A tryptophan on one of the target's strands sits at the heart of this binding site, among aromatic and charged side chains and flanked by loops. The target is a PD(D/E)XK endonuclease domain-containing protein from Halobacteria, and the binder is a 92-residue minibinder that meets it mainly through helices 3 and 4. All structures and outcomes here are computed estimates, and none has been checked by experiment.

Target sequence: MTVANNRERGLDVEDRACVRWPLEPIAHAHEDRNGWYDLEFTADLKGELTGPIALEGDRVECKSCWNRHAEGNGRWWIRRDNHERLVESNGWYVLAVVDRDTEDVLRMSLTRAKTVDAIIDDSWWDCGDGGRCAREFHQIYWTTVFDDLRGPQ

Starting binder sequence: QGPPVIPESQIDQERVASWSPANQQRFREVLALLNQLEARREEFDDDELEQYEGSINLALVLANDPGFTEEQVREQLVFLKDQLEPILKLLN

In silico complex, binder last:
């Protein structure tokens, strides 16, 4: 078993999200480095038991994390400026948890950006001089969203 | 050699000095990784850049926010090393 890097995990999750939902990558989001979201709906999504109603053209940011690091649970990094754009456009997150040992996707949800915004509750890390920090971030432990993965039951 | 990514003036030196020797060493290793990565910043893709910038942010917060216990500092520094080392490896 090799330790997979975060970039390869992120690309694999994007591919799986596009299989699961009517999504496609934004051609310039990764290549030109100017994009602030990853995927876009290619058709309306309607009618899951607990699922959201998404519209063609809705914007999606894909976030993934390992289930565990050596010293704790994995977490998603949320960059404030991208997050605020996604919320304003009524966009979505794909939130994924990947098993570090098997690289299987353990959970993957389509979650409204406004739901994530409520979890953050304006709790951005303040590192003082924004110019030196470049960006403000928040970490969300995956266990905040997926409580059913905390233990075998 | 450029200036350090996190200058000593932005670090609460008293707080860092209060950490265990192991955490002080972990912090130095994270700072060294950040300095090596900064020299190659233009080679990052968007995901790597986000991880790099987030790591600078967290390192600053750990060094300055007394709300992090020493156990939490350890966990976050190990996490930061787990995040940064693979980026550097891919860049050669």
């Amino acid at each position: 078993m090799t330790v997979a890097n975060n970039r390869e995990r992120g690309l694999d999750v994007e591919d799986r999200a596009c299989v699961r939902w009517p999504l496609e990558p934004i051609a310039h989001a990764h290549e030109d480095r100017n994009g602030w979201y990853d995927l876009e709906f290619t058709a309306d999504l309607k009618g899951e038991l607990t699922g959201p109603i998404a519209l063609e053209g809705d914007r999606v940011e894909c976030k993934s994390c390992w289930n565990r690091h050596a010293e704790g649970n994995g977490r998603w990094w949320i960059r404030r400026d991208n997050h605020e754009r996604l919320v304003e456009s009524n966009g979505w997150y794909v939130l994924a948890v990947v098993d570090r040992d098997t690289e299987d996707v353990l959970r993957m949800s389509l979650t409204r950006a406004k739901t994530v915004d409520a979890i953050i509750d304006d709790s951005w890390w303040d590192c003082g001089d924004g110019g030196r920090c470049a960006r403000e971030f928040h970490q969300i432990y995956w266990t905040t969203v997926f409580d059913d993965l905390r233990g075998p039951q | 050699q450029g200036p350090p990514v996190i200058p000593e003036s932005q670090i609460d030196q008293e707080r860092v000095a209060s950490w265990s020797p192991a955490n002080q060493q972990r912090f130095r290793e994270v700072l060294a990784l950040l300095n090596q990565l900064e020299a190659r910043r233009e080679e990052f893709d968007d995901d790597e850049l986000e991880q790099y910038e987030g790591s600078i942010n967290l390192a600053l917060v750990l060094a300055n926010d007394p709300g992090f216990t020493e156990e939490q500092v350890r966990e976050q520094l190990v996490f930061l090393k787990d995040q940064l080392e693979p980026i550097l490896k891919l860049l050669n």

Each mutant is built on the best design so far and compared with it. Mutations always refer to the binder.

## Mutant 1: E75R

Binder Glu75, in helix 4, rests against target Glu71 and forms a salt bridge with target Arg75. Reversing its charge is predicted to be harmless, though no gain, and the starting design stays. The arginine loses the bridge and only grazes target Glu71, which suggests that this ion pair is dispensable.

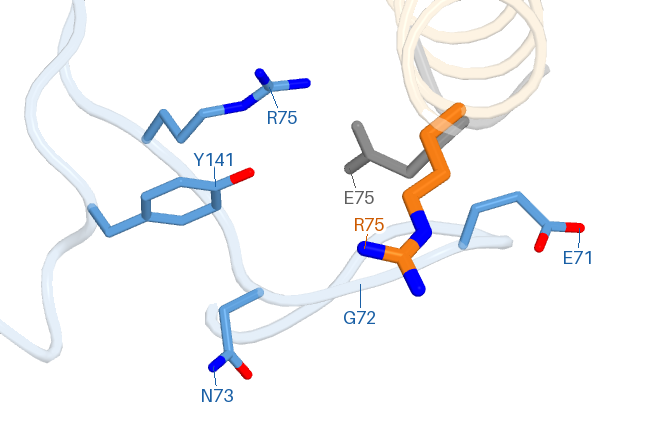
E75R near target Glu71, Arg75 and Tyr141, with the old side chain in gray, the new one in orange and target residues in blue. Only one of the repeated predictions is pictured each time, with dashes for its possible hydrogen bonds; the text follows the consensus of the predictions, so the two can differ.

## Mutant 2: E48H

In helix 3, binder Glu48 makes only glancing contact with target Arg7. The histidine mutant ranks far lower and is dropped. It has no reliably modelled pose. Losing a negative charge near the arginine may matter, but so light a contact does not explain so large a fall.

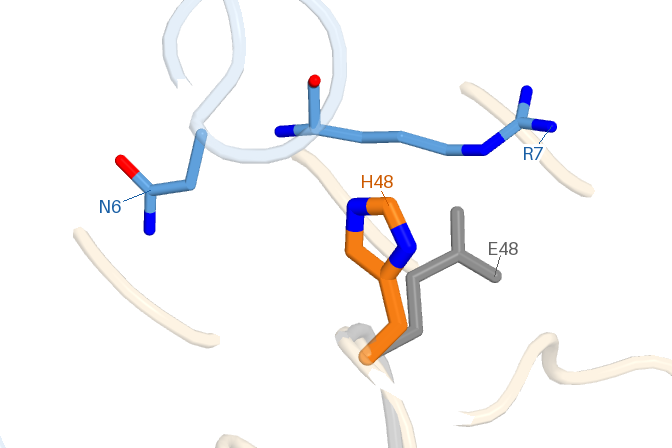
E48H overlaid on the earlier design's pose, beside target Asn6 and Arg7.

## Mutant 3: E50Y and F79K

Binder Glu50, in helix 3, pairs with target Lys63, touches Phe137 and lies near the like charge of Glu61. Binder Phe79, in helix 4, nestles against target His69, Arg75 and the central tryptophan, Trp77. The predicted effect of replacing both is negative, and neither mutation is kept. The new contacts are uncertain. The lost salt bridge could be responsible, as could a lysine placed beside target Arg75.

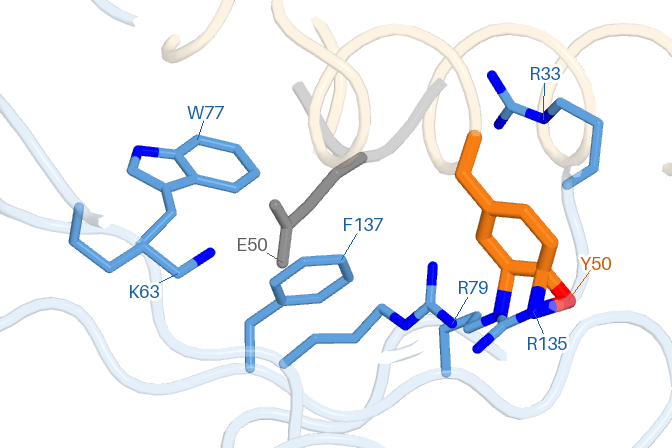
E50Y among target Lys63, Trp77, Arg79, Arg135 and Phe137.

## Mutant 4: F79D

Here binder Phe79 alone changes, trading its ring against target His69, Arg75 and Trp77 for a short acid. This is predicted to be very harmful, so phenylalanine stays. No dependable pose emerges. Although aspartate might seem a good partner for an arginine, this patch probably needs a broad nonpolar face, and burying a carboxylate is costly.

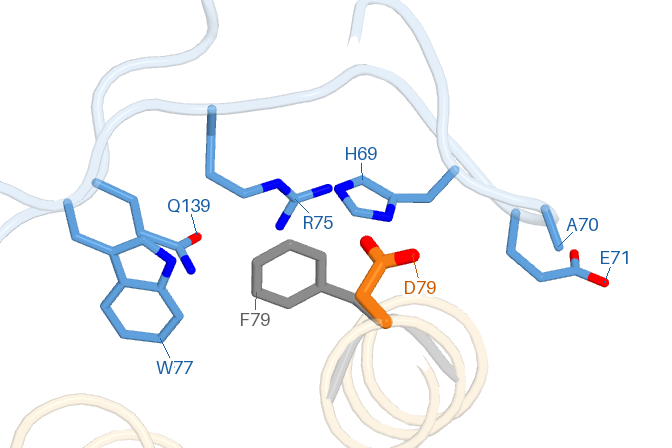
F79D superimposed on the earlier design's pose, with target His69, Arg75 and Trp77.

## Mutant 5: D45Y and F79Q

Binder Asp45, in the loop before helix 3, forms a salt bridge with target Arg7, while binder Phe79 covers the patch around target Trp77. The double mutant ranks far lower and is discarded. Its placement on the target is unclear, and the two effects cannot be separated. Still, mutants with a basic, an acidic and a neutral polar residue at position 79 all lose ground, consistent with a need for the ring.

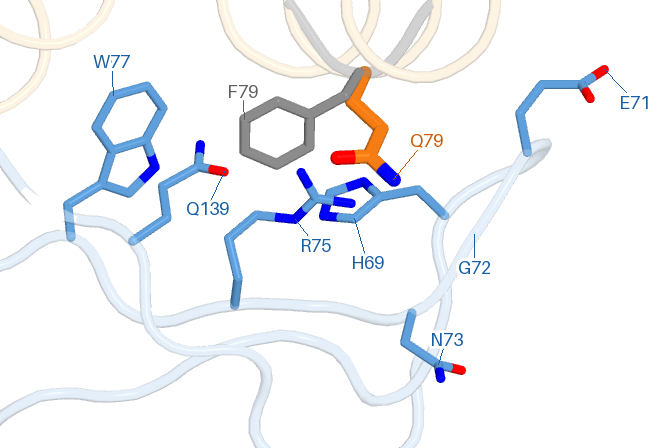
F79Q laid onto the earlier design's pose, near target His69, Arg75 and Trp77.

## Mutant 6: N57F and L60F

Both positions lie in helix 3, where binder Asn57 touches target Trp125 and Phe137, and binder Leu60 touches target Cys127 and Cys133. The predicted effect of two phenylalanines is strongly negative, and the starting design stands. The mutant cannot be placed with confidence. One plausible reading is that the helix runs too close to this target loop to fit both rings.

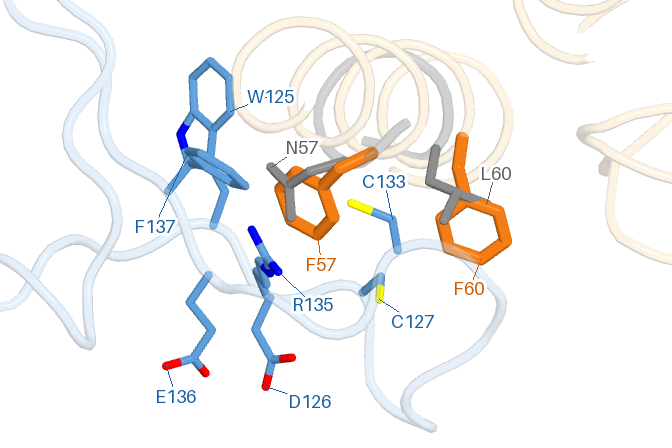
N57F and L60F beside target Trp125, Cys127, Cys133 and Phe137.

## Mutant 7: V78I

Binder Val78, in helix 4, leans on target Glu71. Isoleucine is predicted to be helpful, and this mutant becomes the best design so far. The new side chain meets the same glutamate, so the contacts offer no clear explanation. Its extra carbon may cover the nonpolar stem of that residue more fully.

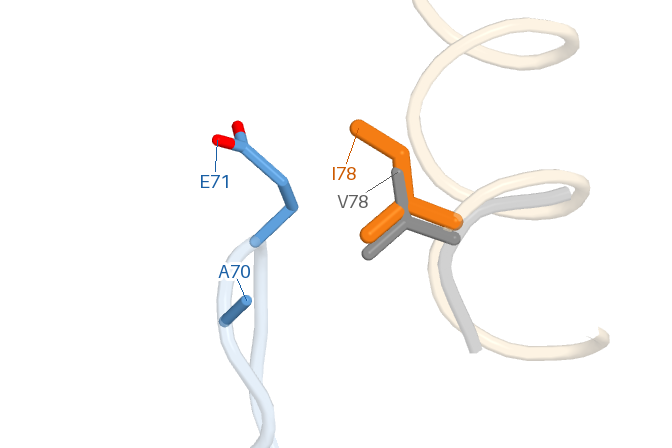
V78I next to target Ala70 and Glu71.

## Mutant 8: N57A

In the design carrying V78I, binder Asn57 touches target Cys127, Cys133 and Phe137 and hydrogen bonds to the backbone of Arg135. The alanine mutant ranks higher and is carried forward. Of those contacts, Ala57 keeps only Cys127, while binder Gln76 regains a hydrogen bond to target Tyr141 seen in the starting design. A small residue that favors helices may seat helix 3 well enough to outweigh the lost bond.

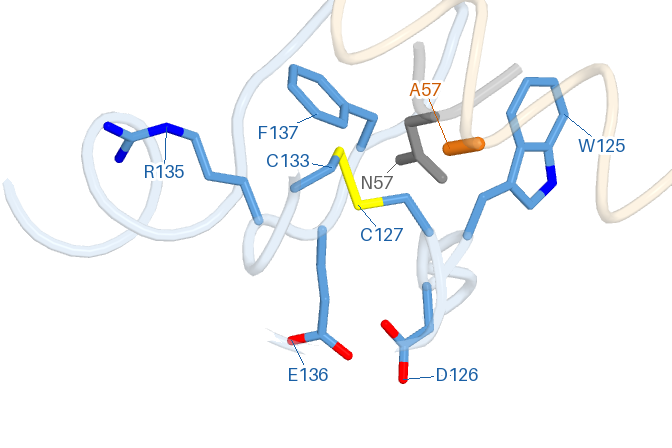
N57A with target Cys127, Cys133, Arg135 and Phe137.

## Mutant 9: A57L and R74D

Binder Ala57 sits against target Cys127, and binder Arg74, in helix 4, forms a salt bridge with target Glu71. Together the mutations are predicted to be very harmful, and both are set aside. With no trustworthy pose, two explanations remain open: leucine may crowd the target loop, and aspartate may repel the glutamate that arginine attracts.

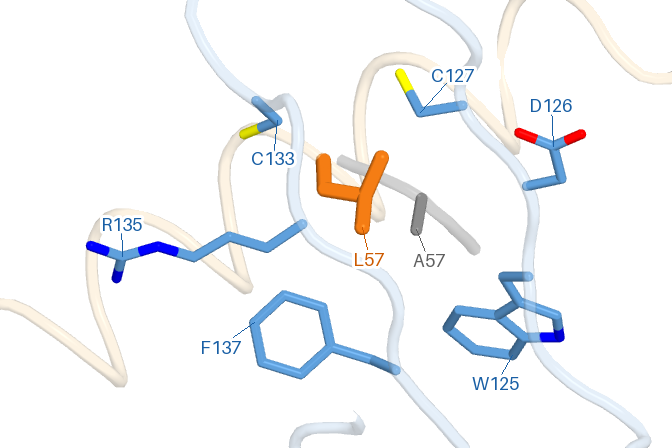
A57L near target Trp125, Cys127, Cys133 and Phe137.

## Mutant 10: D46E and V61A

In helix 3, binder Asp46 has no lasting contact with the target, and binder Val61 touches target Trp125. The predicted effect is positive, so both mutations join V78I and N57A in the best design so far. Glu46 just brushes target Gly35, and Ala61 still meets Trp125. Binder Glu50 and Gln51 now reach target Trp77, and binder Ile56 reaches target Cys127. The smaller residue at 61 may let the helix settle closer, but neither mutation is tested alone.

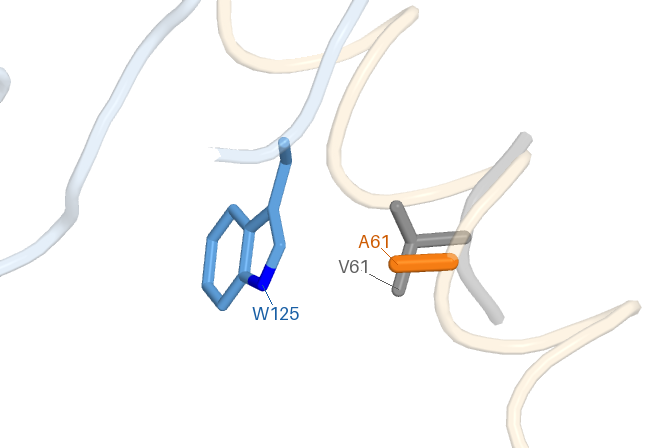
V61A beside target Trp125.

## Mutant 11: E48R and L60F

Binder Glu48 now forms a salt bridge with target Arg7, and binder Leu60 lies against target Cys127. This mutant ranks lower and is not kept. Binder Arg48 finds no steady partner, while Phe60 touches target Cys127 and Gly128. Binder Glu46 gains bridges to target Arg79 and Arg135, but binder Glu50 loses its bridge to Lys63, and both it and Gln51 leave target Trp77. Either mutation could be shifting helix 3 into a poorer fit.

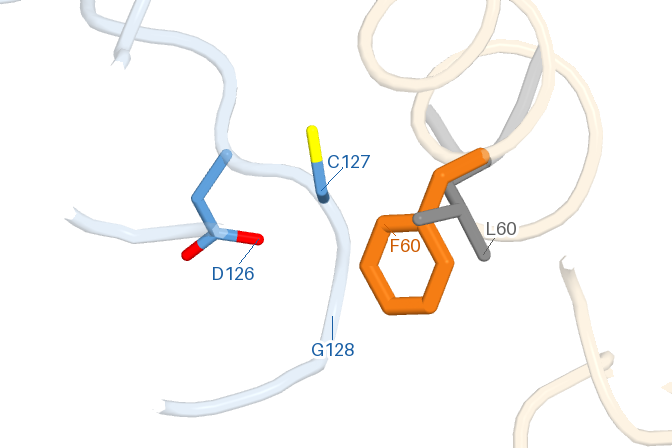
L60F alongside target Asp126, Cys127 and Gly128.

## Mutant 12: E48N and E75H

Binder Glu48 pairs with target Arg7. Binder Glu75 pairs with target Arg75, touches Glu71 and Gly72, and hydrogen bonds to Tyr141. Replacing both acids leaves the rank about level, and the best design so far is unchanged. Asn48 hydrogen bonds to target Asn6, and His75 holds on to target Glu71 and Tyr141. These polar contacts may offset the lost salt bridges, which include that of binder Asp45 with target Arg7. A negative charge at 48 therefore does not seem essential.

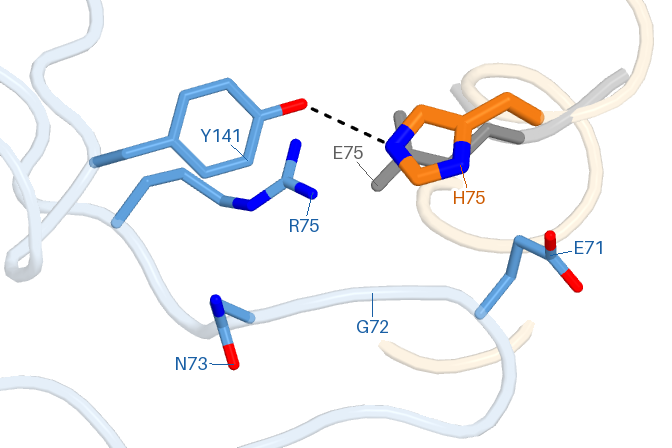
E75H near target Glu71, Gly72, Arg75 and Tyr141.

## Mutant 13: G54Y

Binder Gly54, in helix 3, lies just within reach of target Trp77 and Phe137. Tyrosine is predicted to be harmful, so glycine remains. The ring presses against both residues and hydrogen bonds to target Gln139, and new salt bridges form elsewhere. However, binder Glu48 and Glu50 lose their bridges to target Arg7 and Lys63, and binder Ala57 leaves target Cys127. The added bulk probably displaces the helix.

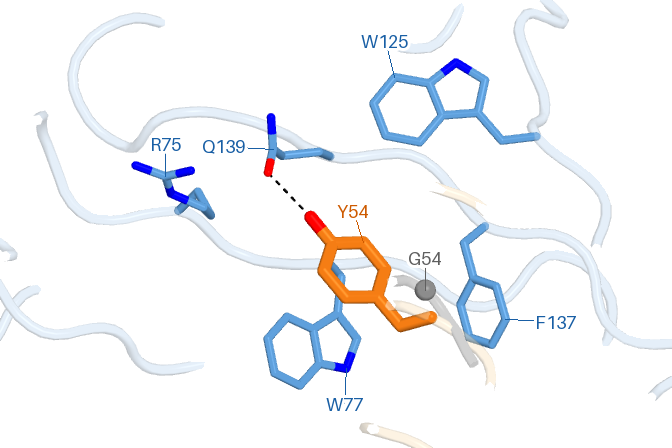
G54Y among target Trp77, Phe137 and Gln139.

## Mutant 14: I87W

Binder Ile87, late in helix 4, skims target Val3. With tryptophan there the design ranks lower, and the mutation is dropped. The large ring makes no stable target contact. Binder Glu50 and Gln51 part from target Trp77, and binder Ile78 from target Ala70. The effect may be indirect, since the local contacts do not account for it.

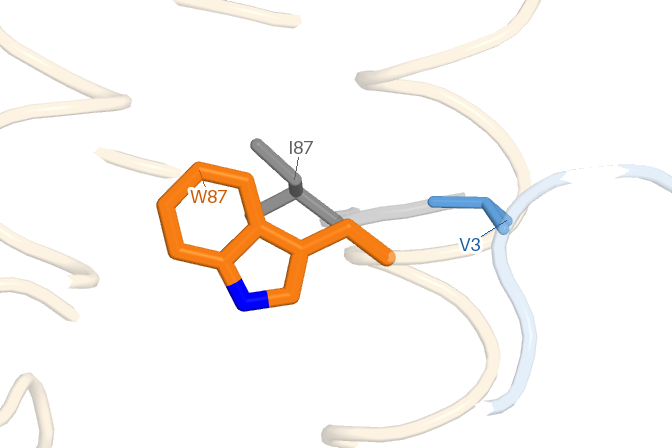
I87W with target Val3.

## Mutant 15: D82N

Binder Asp82, in helix 4, forms a salt bridge with target Arg100 and hydrogen bonds to His69 and the backbone of Ala70. The predicted effect of asparagine is strongly negative, and aspartate is retained. No convincing pose is found. Because the two side chains are nearly the same size, the likely cause is the loss of the charge and of one oxygen that accepts hydrogen bonds.

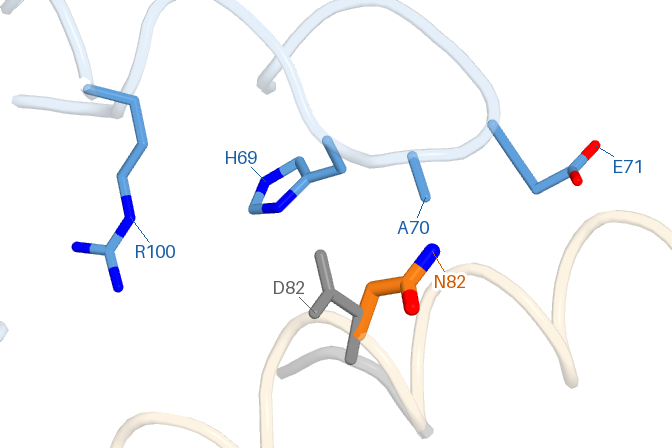
D82N beside target His69, Ala70 and Arg100.

## The best design overall

Mutant 10, carrying D46E, N57A, V61A and V78I, is the best overall. It ranks far higher than the starting design, and its interface is predicted with confidence.

Final binder sequence: QGPPVIPESQIDQERVASWSPANQQRFREVLALLNQLEARREEFDEDELEQYEGSIALALALANDPGFTEEQVREQLIFLKDQLEPILKLLN

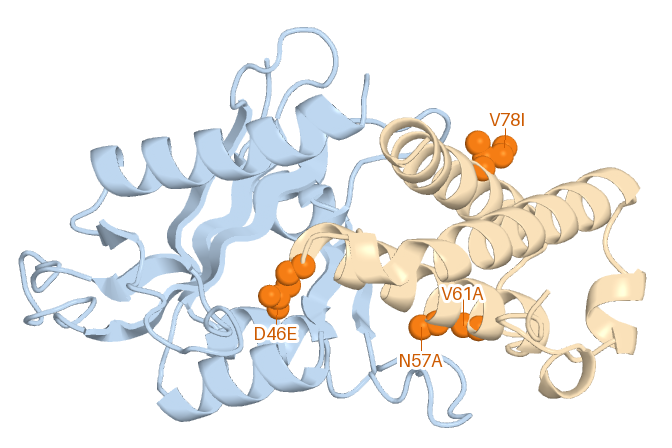
The whole final complex, with the target in pale blue, the binder in pale orange and side chains that differ from the start as orange spheres.

## What this target wants from a binder

On binder helix 4, the predictions most clearly favor phenylalanine at 79, against target His69, Arg75 and Trp77, and aspartate at 82, facing target His69 and Arg100. They also prefer isoleucine to valine at 78. Binder Gln76 adds hydrogen bonds to target Arg75, Gln139 and Tyr141, though it is never varied.

On helix 3, they favor small side chains facing target Trp77, Trp125 and Cys127: glycine at 54, alanine at 57 and, less certainly, alanine at 61, which arrives together with Glu46. Among these, binder Leu58 and Leu60 supply nonpolar contact. Binder Glu50, Glu53 and Arg74 pair with target Lys63, Arg135 and Glu71 respectively, but their individual worth is untested. Position 75 tolerates losing its salt bridge.

The predictions argue against polar replacements at 79, neutralizing 82, histidine and possibly arginine at 48, and tryptophan at 87. They also disfavor added bulk along the contact face of helix 3, even where a larger side chain makes new contacts of its own.